Scientist: The target is a bacterial protein containing a DUF503 domain. Where does the minibinder sit on it?

Colleague: Across its beta strands and neighbouring loops, mainly using the binder's second and third helices. All the structures and outcomes here are predictions, untested by experiment.

Scientist: The target sequence is MVVASQTWELSLHGCASLKQKRSVIRSLRDRLRSKFNVSVAETGLQDVHARALLTIAVVSSDGRLVQSVLDKADRLVEEHGVATIVRVDREVY

The starting binder is DEDEDDEEDEIEAAVTALMEKLDEEAAPLVPDLYQQIKRASGGNKEERRQLAKKLLKFVKSLIEKFRELARERAARRKKKKKKK

Modelled complex:
């Protein structure tokens, strides 16, 4: 059994307000949760409209499956097109 | 028995207390992950206990990341004040 997390620091070029940022983050969060059945939340930079920290967390019996899920989630965020990935952090517990 | 529920309650209480140190938007990660742990352990008490300990490690990691971010923001504001 494995618990793992992945945090992205995102740059949100087109967001001029926290309201616009929340819409983008909600879209990413909903897609990640729907596709991968992971726990998802914004975990930092909540008061900065042009940046975000988004974290997913997952439990699995299979460590290879966890790595595959995290890799696929990374591609989903990269391909979403509204946010640019500045940094990614992966932790296994 | 009830002793098994007591241990799980103690872990849940510790997680809840640590969650008070999390930002409101980050806090939902913890109950969601705890539900994943309950599903994955399938009633296996030892697996649930080990996964709950890993949940505590995850929550502590989140709190430390928040502390680092807060320190960075404070340092930026201090530098900005000195420029004026």
């Amino acid at each position: 059994m494995v618990v793992a997390s992945q945090t992205w620091e995102l740059s949100l070029h087109g967001c001029a307000s926290l309201k616009q940022k929340r819409s983008v983050i909600r879209s990413l969060r909903d897609r990640l949760r729907s596709k991968f059945n992971v726990s998802v939340a914004e975990t930092g930079l909540q008061d900065v409209h042009a940046r975000a920290l988004l974290t997913i967390a997952v439990v699995s019996s299979d460590g290879r499956l966890v790595q595959s899920v995290l890799d696929k989630a990374d591609r989903l965020v990269e391909e979403h097109g509204v946010a640019t990935i500045v940094r990614v952090d992966r932790e296994v517990y | 028995d009830e002793d098994e529920d007591d241990e799980e309650d103690e872990i849940e209480a510790a997680v809840t207390a640590l969650m008070e140190k999390l930002d409101e938007e980050a806090a939902p990660l913890v109950p969601d992950l705890y539900q994943q742990i309950k599903r994955a352990s399938g009633g296996n008490k030892e697996e649930r206990r080990q996964l709950a300990k890993k949940l505590l490690k995850f929550v502590k990691s989140l709190i430390e990341k928040f502390r680092e971010l807060a320190r960075e923001r404070a340092a930026r504001r201090k530098k900005k004040k000195k420029k004026k």

The first design changes lysine 54 to glutamate, phenylalanine 58 to tyrosine and leucine 69 to phenylalanine. On the target, Lys54 touches Val3 and Tyr93, Phe58 rests on Ser5, Thr55, Ala57 and Tyr93, and Leu69 meets Leu45. Would this be a step backward?

Colleague: Yes, predicted binding worsens greatly, with no reliable pose. A buried hydroxyl or an acid beside Val3 could be costly, but the mutations can't be separated.

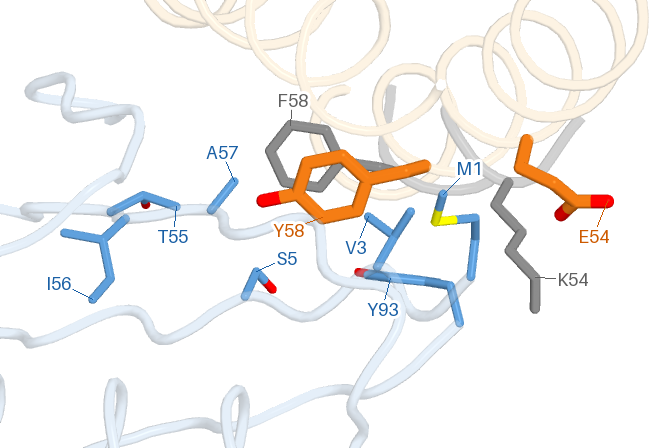
Phenylalanine 58 to tyrosine and lysine 54 to glutamate near target Val3, Thr55 and Tyr93, with old side chains gray, new ones orange and target residues blue. Only one of the repeated predictions is pictured each time, with dashes for its possible hydrogen bonds; the description keeps to bonds found in a majority of the models.

Scientist: Take aspartate 32 to histidine and glutamate 47 to tryptophan, which touch target Ser39 and Met1 respectively. Would this variant bind less well than the running best, still the starting design?

Colleague: No, about as well, by prediction, so neither is kept. Both rings retain the old partners, suggesting some tolerance for bulk here.

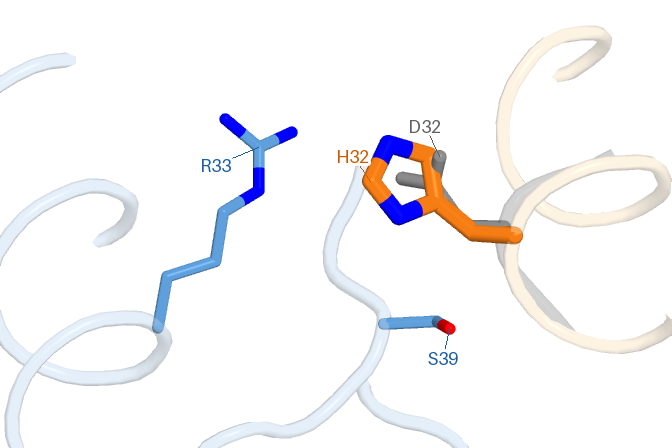
Aspartate 32 to histidine beside target Arg33 and Ser39.

Scientist: Leu29 lies against target Ser39, Val40, Ala41 and Thr55, and Arg73 forms a salt bridge with target Asp47. What is the expected outcome of leucine 29 to lysine with arginine 73 to aspartate?

Colleague: Probably greatly diminished binding; no dependable pose emerges. Burying a charge at 29 or facing Asp47 with another acid could each explain it.

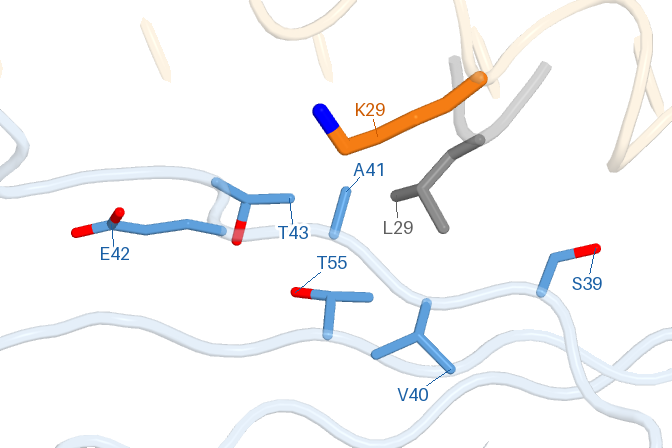
Leucine 29 to lysine, laid onto the earlier pose, near target Ser39, Val40, Ala41 and Thr55.

Scientist: Gln36 hydrogen-bonds to target Ser39 and the backbone of Ala57 and Val59, Ser61 to target Glu91, and Leu69 touches Leu45. With glutamine 36 to aspartate, serine 61 to leucine and leucine 69 to phenylalanine, would the complex be more or less stable?

Colleague: Far less stable in the prediction, which cannot place the binder confidently. Aspartate may be too short to replace glutamine, and leucine's side chain cannot hydrogen-bond.

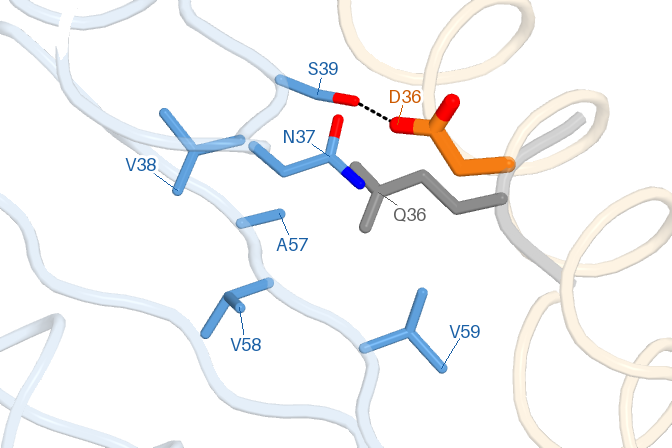
Glutamine 36 to aspartate near target Ser39, Ala57 and Val59.

Scientist: Consider glutamate 25 to glutamine, aspartate 32 to glycine and leucine 51 to phenylalanine. Glu25 sits near the target's like-charged Glu42, Asp32 touches Ser39, and Leu51 meets Met1 and Val59. The predicted consequence?

Colleague: Decline. It is steep, with no trustworthy pose. Glycine may loosen the helix, or phenylalanine crowd the interface, outweighing any relief of repulsion.

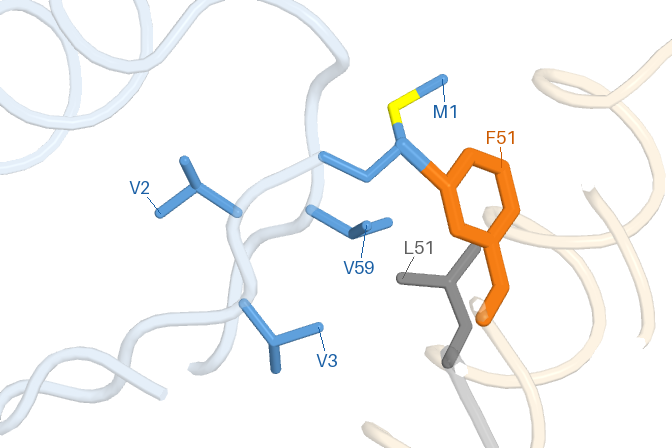
Leucine 51 to phenylalanine near target Met1 and Val59.

Scientist: Asp23 touches target Gln46, while Leu29 and Gln36 flank Ser39 on the target's strand. I wonder whether aspartate 23 to glutamine, leucine 29 to tyrosine and glutamine 36 to serine make a weaker binder.

Colleague: Yes, a much weaker one is predicted, without a convincing pose. Tyrosine may be too bulky against the strand, and serine too short to reach it.

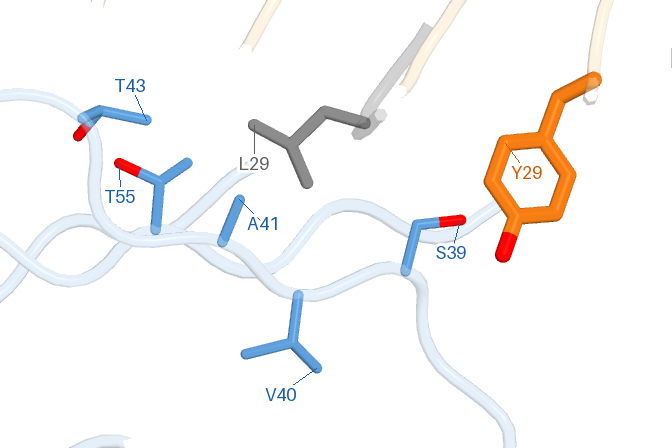
Leucine 29 to tyrosine, laid onto the earlier pose, near target Ser39, Ala41 and Thr55.

Scientist: Would aspartate 32 to tyrosine with lysine 54 to arginine be a step backward? Asp32 touches target Ser39; Lys54 touches Val3 and hydrogen-bonds to Tyr93's backbone.

Colleague: Yes, predicted binding falls sharply, and the pose is uncertain. That is hard to explain, since histidine was tolerated at 32 and arginine preserves the charge. Side-chain shape may matter.

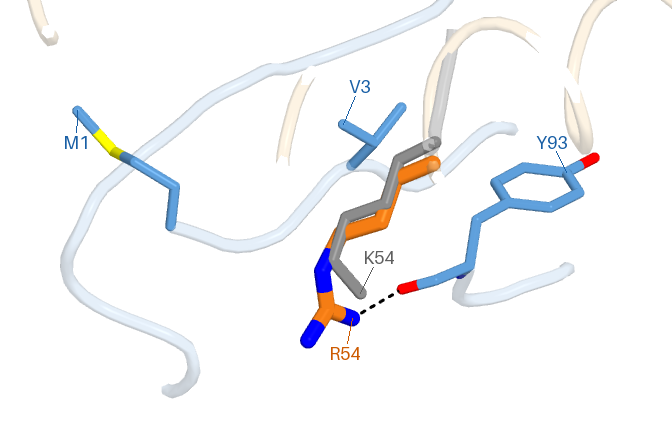
Lysine 54 to arginine near target Met1, Val3 and Tyr93.

Scientist: Now leucine 29 to methionine and glutamine 36 to lysine. Leu29 covers target Ser39 to Ala41 and Thr55; Gln36 hydrogen-bonds to Ser39, Ala57 and Val59. Would this bind less well than the running best?

Colleague: No, it is predicted to bind better, and becomes the running best. Met29 keeps leucine's partners and adds target Ile56. Lys36 trades the old hydrogen bonds for one to target Asn37, and binder Asp32 now bonds to Ser39. A flexible nonpolar chain may fit the strand better, though the gain belongs to the pair.

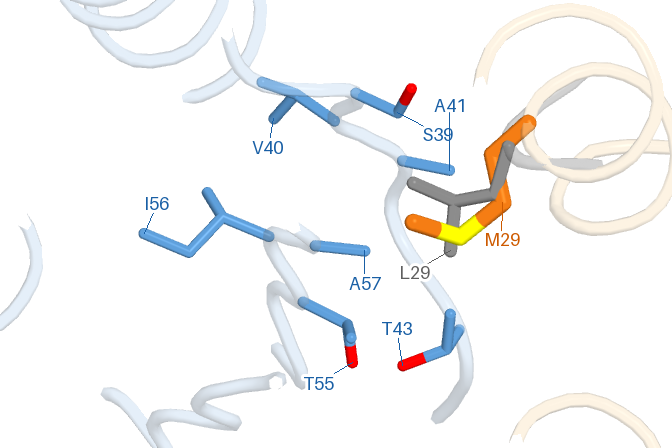
Leucine 29 to methionine near target Ser39, Ala41, Thr55 and Ile56.

Scientist: On that background, Glu25 lies by target Glu42 and Gln46, Lys54 on Val3 and Tyr93, and Leu62 on Thr43. What is expected from glutamate 25 to proline, lysine 54 to glycine and leucine 62 to aspartate?

Colleague: Probably far poorer binding, with no settled pose. Proline restricts the backbone, glycine removes packing, and aspartate puts charge into a nonpolar contact; any could contribute.

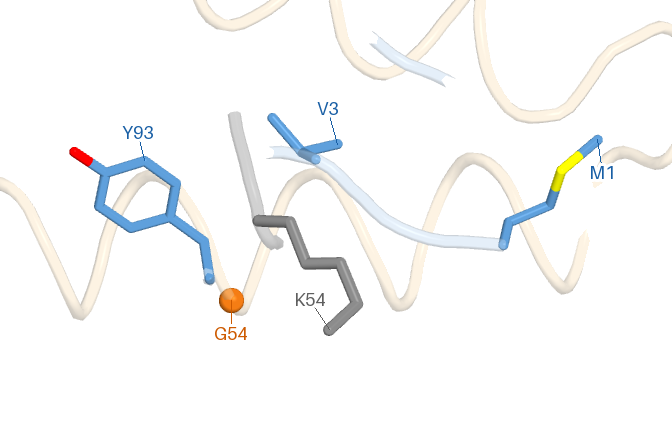
Lysine 54 to glycine, laid onto the earlier pose, near target Val3 and Tyr93.

Scientist: Arg73 pairs with target Asp47. With arginine 73 to lysine alone, would the complex be more or less stable?

Colleague: About equally stable, as modelled, so arginine stays. Lysine keeps the salt bridge, although binder Leu69 loses target Gly44 and Leu45. Either positive side chain seems to serve.

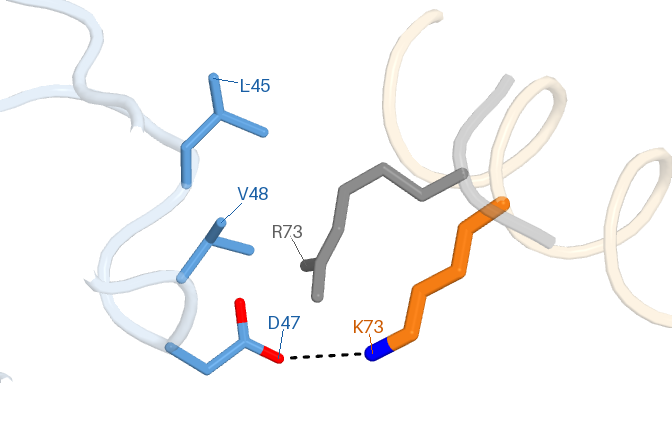
Arginine 73 to lysine near target Leu45, Asp47 and Val48.

Scientist: Asp23 now hydrogen-bonds to target Gln46, Ala40 touches Val59, and Glu47 touches Met1. What is the predicted effect of aspartate 23 to glutamate, alanine 40 to arginine and glutamate 47 to valine?

Colleague: None. The running best stands. Glu23 touches Gln46 without the hydrogen bond, Arg40 adds target Met1, and Val47 keeps it. Small gains and losses may cancel.

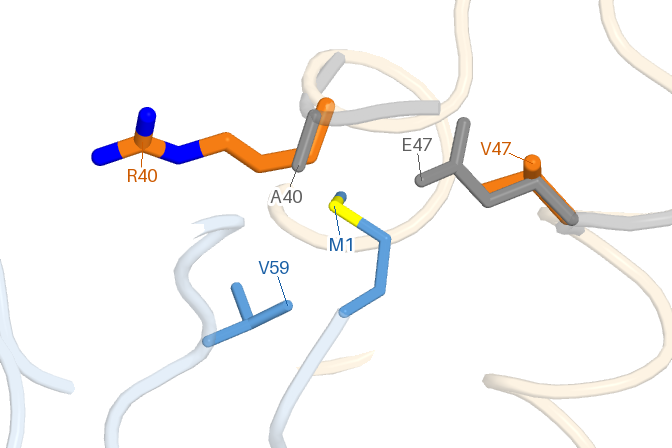
Alanine 40 to arginine and glutamate 47 to valine near target Met1 and Val59.

Scientist: Ala26 touches target Thr43; Ser61 bonds to Glu91 and touches Tyr93. Could you tell me whether alanine 26 to serine with serine 61 to lysine weakens the binder?

Colleague: Not weaker, just equivalent in the prediction, and neither is kept. Ser26 still meets Thr43. Lys61 keeps Tyr93 but loses the hydrogen bond, which therefore seems dispensable.

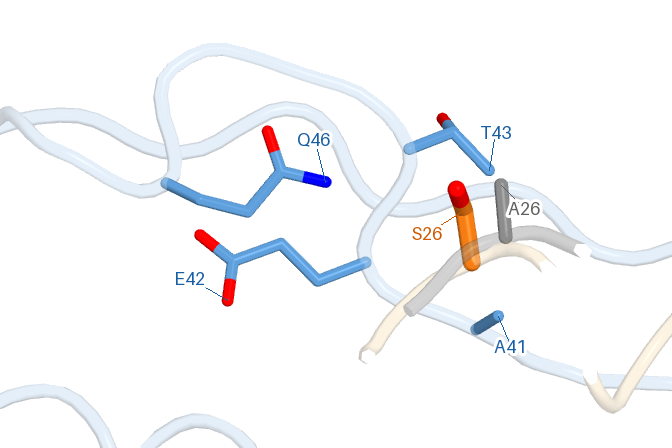
Alanine 26 to serine near target Ala41, Glu42 and Thr43.

Scientist: Would aspartate 23 to asparagine with leucine 62 to histidine be a step backward? Asp23 bonds to target Gln46, and Leu62 rests on Thr43.

Colleague: Yes, predicted binding worsens. Asn23 keeps Gln46 and adds a hydrogen bond to Thr43's backbone, but His62 only grazes the sheet, and binder Leu33 loses its backbone bond to target Ser39. Poorer packing at 62 is a plausible cause.

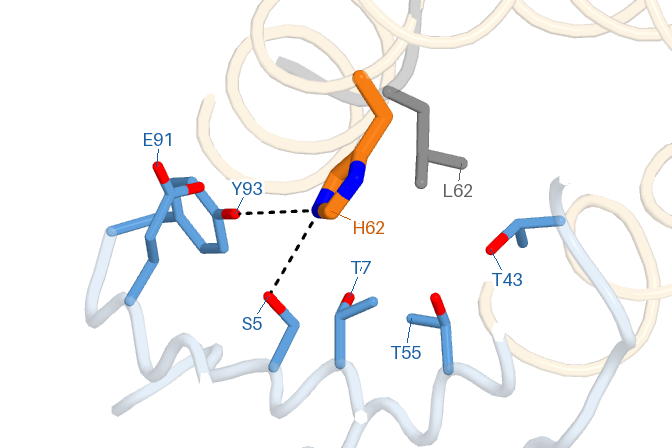
Leucine 62 to histidine near target Thr7, Thr43, Thr55 and Glu91.

Scientist: Take glutamate 25 to aspartate, alanine 40 to valine and lysine 54 to methionine. Glu25 neighbours target Glu42 and Gln46, Ala40 touches Val59, and Lys54 meets Val3 and Tyr93. Would this bind less well than the running best?

Colleague: No, it is expected to bind better, and all three carry forward. Asp25 hydrogen-bonds to Gln46, though still near Glu42. Val40 adds target Met1, Ser60 and Ser61. Met54 gives up the backbone bond to Tyr93 but adds target Met1 and Val2. Fuller nonpolar packing around the target's N-terminus may help, though no mutation is isolated.

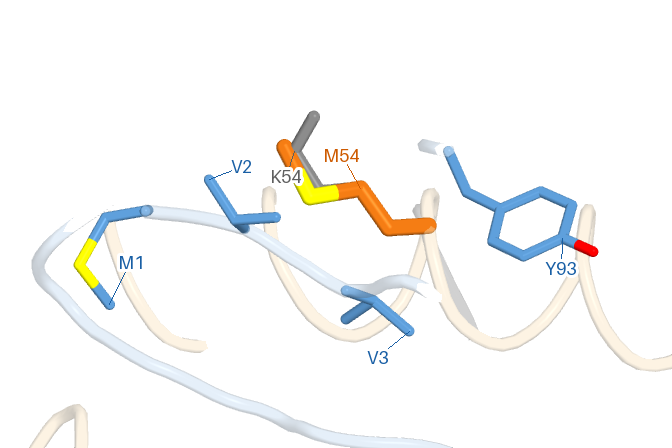
Lysine 54 to methionine near target Met1, Val2, Val3 and Tyr93.

Scientist: Ala26 now only brushes target Ala41 to Thr43, Leu62 touches Thr43, and Arg73 pairs with Asp47. What is expected from alanine 26 to glutamate, leucine 62 to phenylalanine and arginine 73 to glutamate?

Colleague: Probably much diminished binding. Glu26 touches Thr43, Phe62 adds target Thr55, and Glu73 switches to target Arg51. However, binder Asp23 and Asp25 lose their bonds to Gln46, and Phe58 loses Thr55. The new contacts may displace better ones.

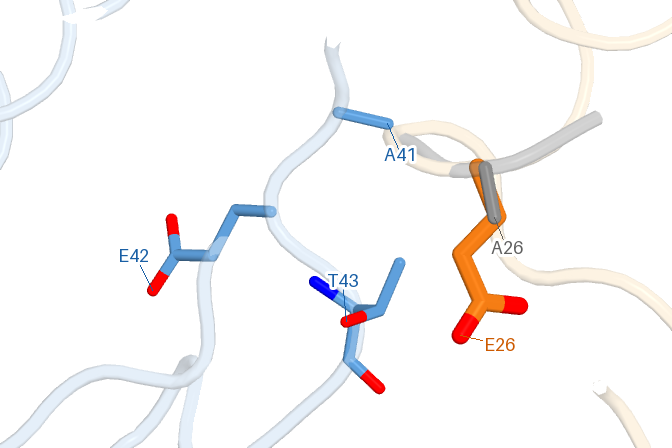
Alanine 26 to glutamate near target Ala41, Glu42 and Thr43.

Scientist: Asp23 bonds to target Gln46, Val40 nestles against Met1 and Val59 to Ser61, and Phe58 covers Ser5, Thr55, Ala57 and Tyr93. With aspartate 23 to asparagine, valine 40 to leucine and phenylalanine 58 to tyrosine, is the complex more or less stable?

Colleague: Far less stable by prediction, with no credible pose. Both designs with Tyr58 fare badly, hinting that its hydroxyl fits poorly, but Asn23 also recurs from a poorer design, and Leu40 may contribute.

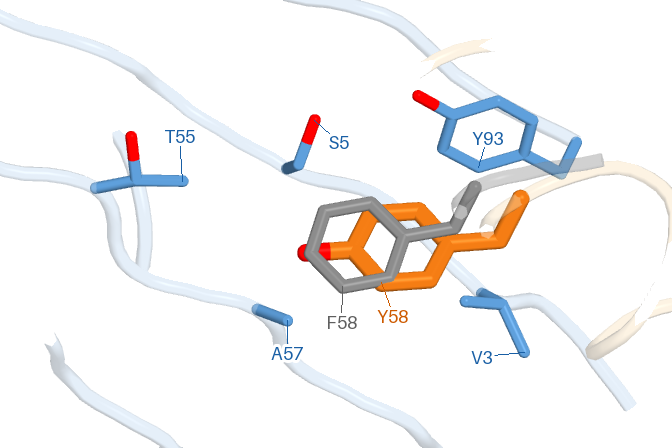
Phenylalanine 58 to tyrosine near target Ser5, Thr55, Ala57 and Tyr93.

Scientist: Asp1 has no steady contact with the target. What is the predicted consequence of aspartate 1 to serine?

Colleague: Improvement. It becomes the running best. Ser1 makes no steady contact either. Binder Arg76 no longer lies close to target Arg51, perhaps easing repulsion, but the contacts don't explain how this mutation would cause that.

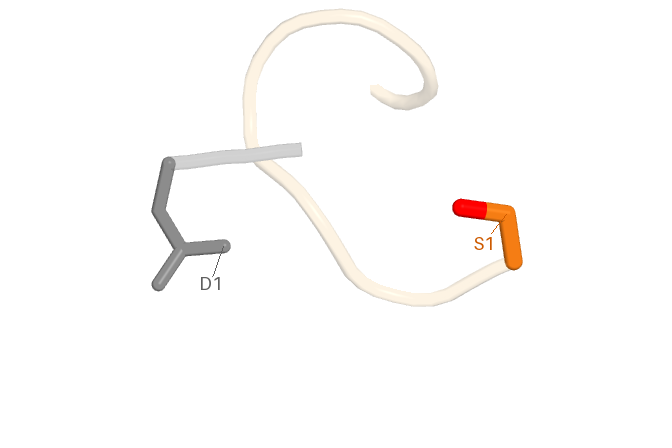
Aspartate 1 to serine, with the old binder laid onto the new pose and no target residue close enough to draw.

Scientist: Which design is best overall?

Colleague: That one, carrying Ser1, Asp25, Met29, Lys36, Val40 and Met54. It has a confidently modelled interface and is predicted to bind far better than the start. Its sequence is SEDEDDEEDEIEAAVTALMEKLDEDAAPMVPDLYQKIKRVSGGNKEERRQLAKMLLKFVKSLIEKFRELARERAARRKKKKKKK

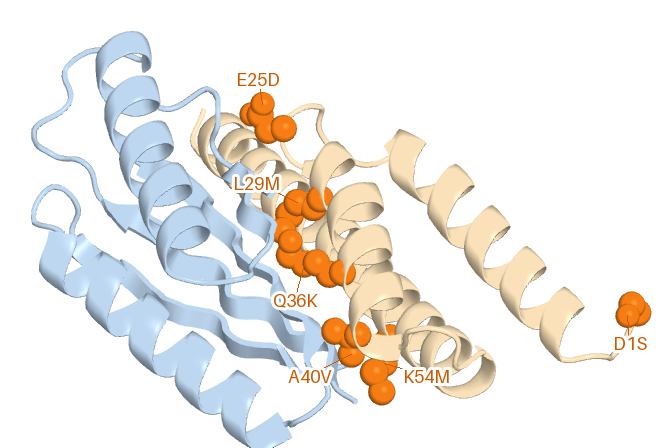
The final complex, with the target pale blue, the binder pale orange and side chains that differ from the start as orange spheres.

Scientist: So what does this target want from a binder?

Colleague: The predictions favor close nonpolar packing across its sheet: binder Met29 and Leu33 by target Ser39, Phe58 over Thr55 and Ala57, Leu62 on Thr43, and Val40, Leu51 and Met54 around Met1.

Around that core, they favor polar partners: Asp23 and Asp25 for target Gln46, Lys36 for Asn37, Lys65 for Asp89 and Glu91, and arginine or lysine at 73 for Asp47. Binder position 47 seems permissive.

Most mutations come in groups, so the warnings are tentative. The predictions discourage an acid at 73, short side chains at 36, lysine or tyrosine at 29, tyrosine at 58, phenylalanine at 69, and replacing Leu62 with a polar or aromatic residue.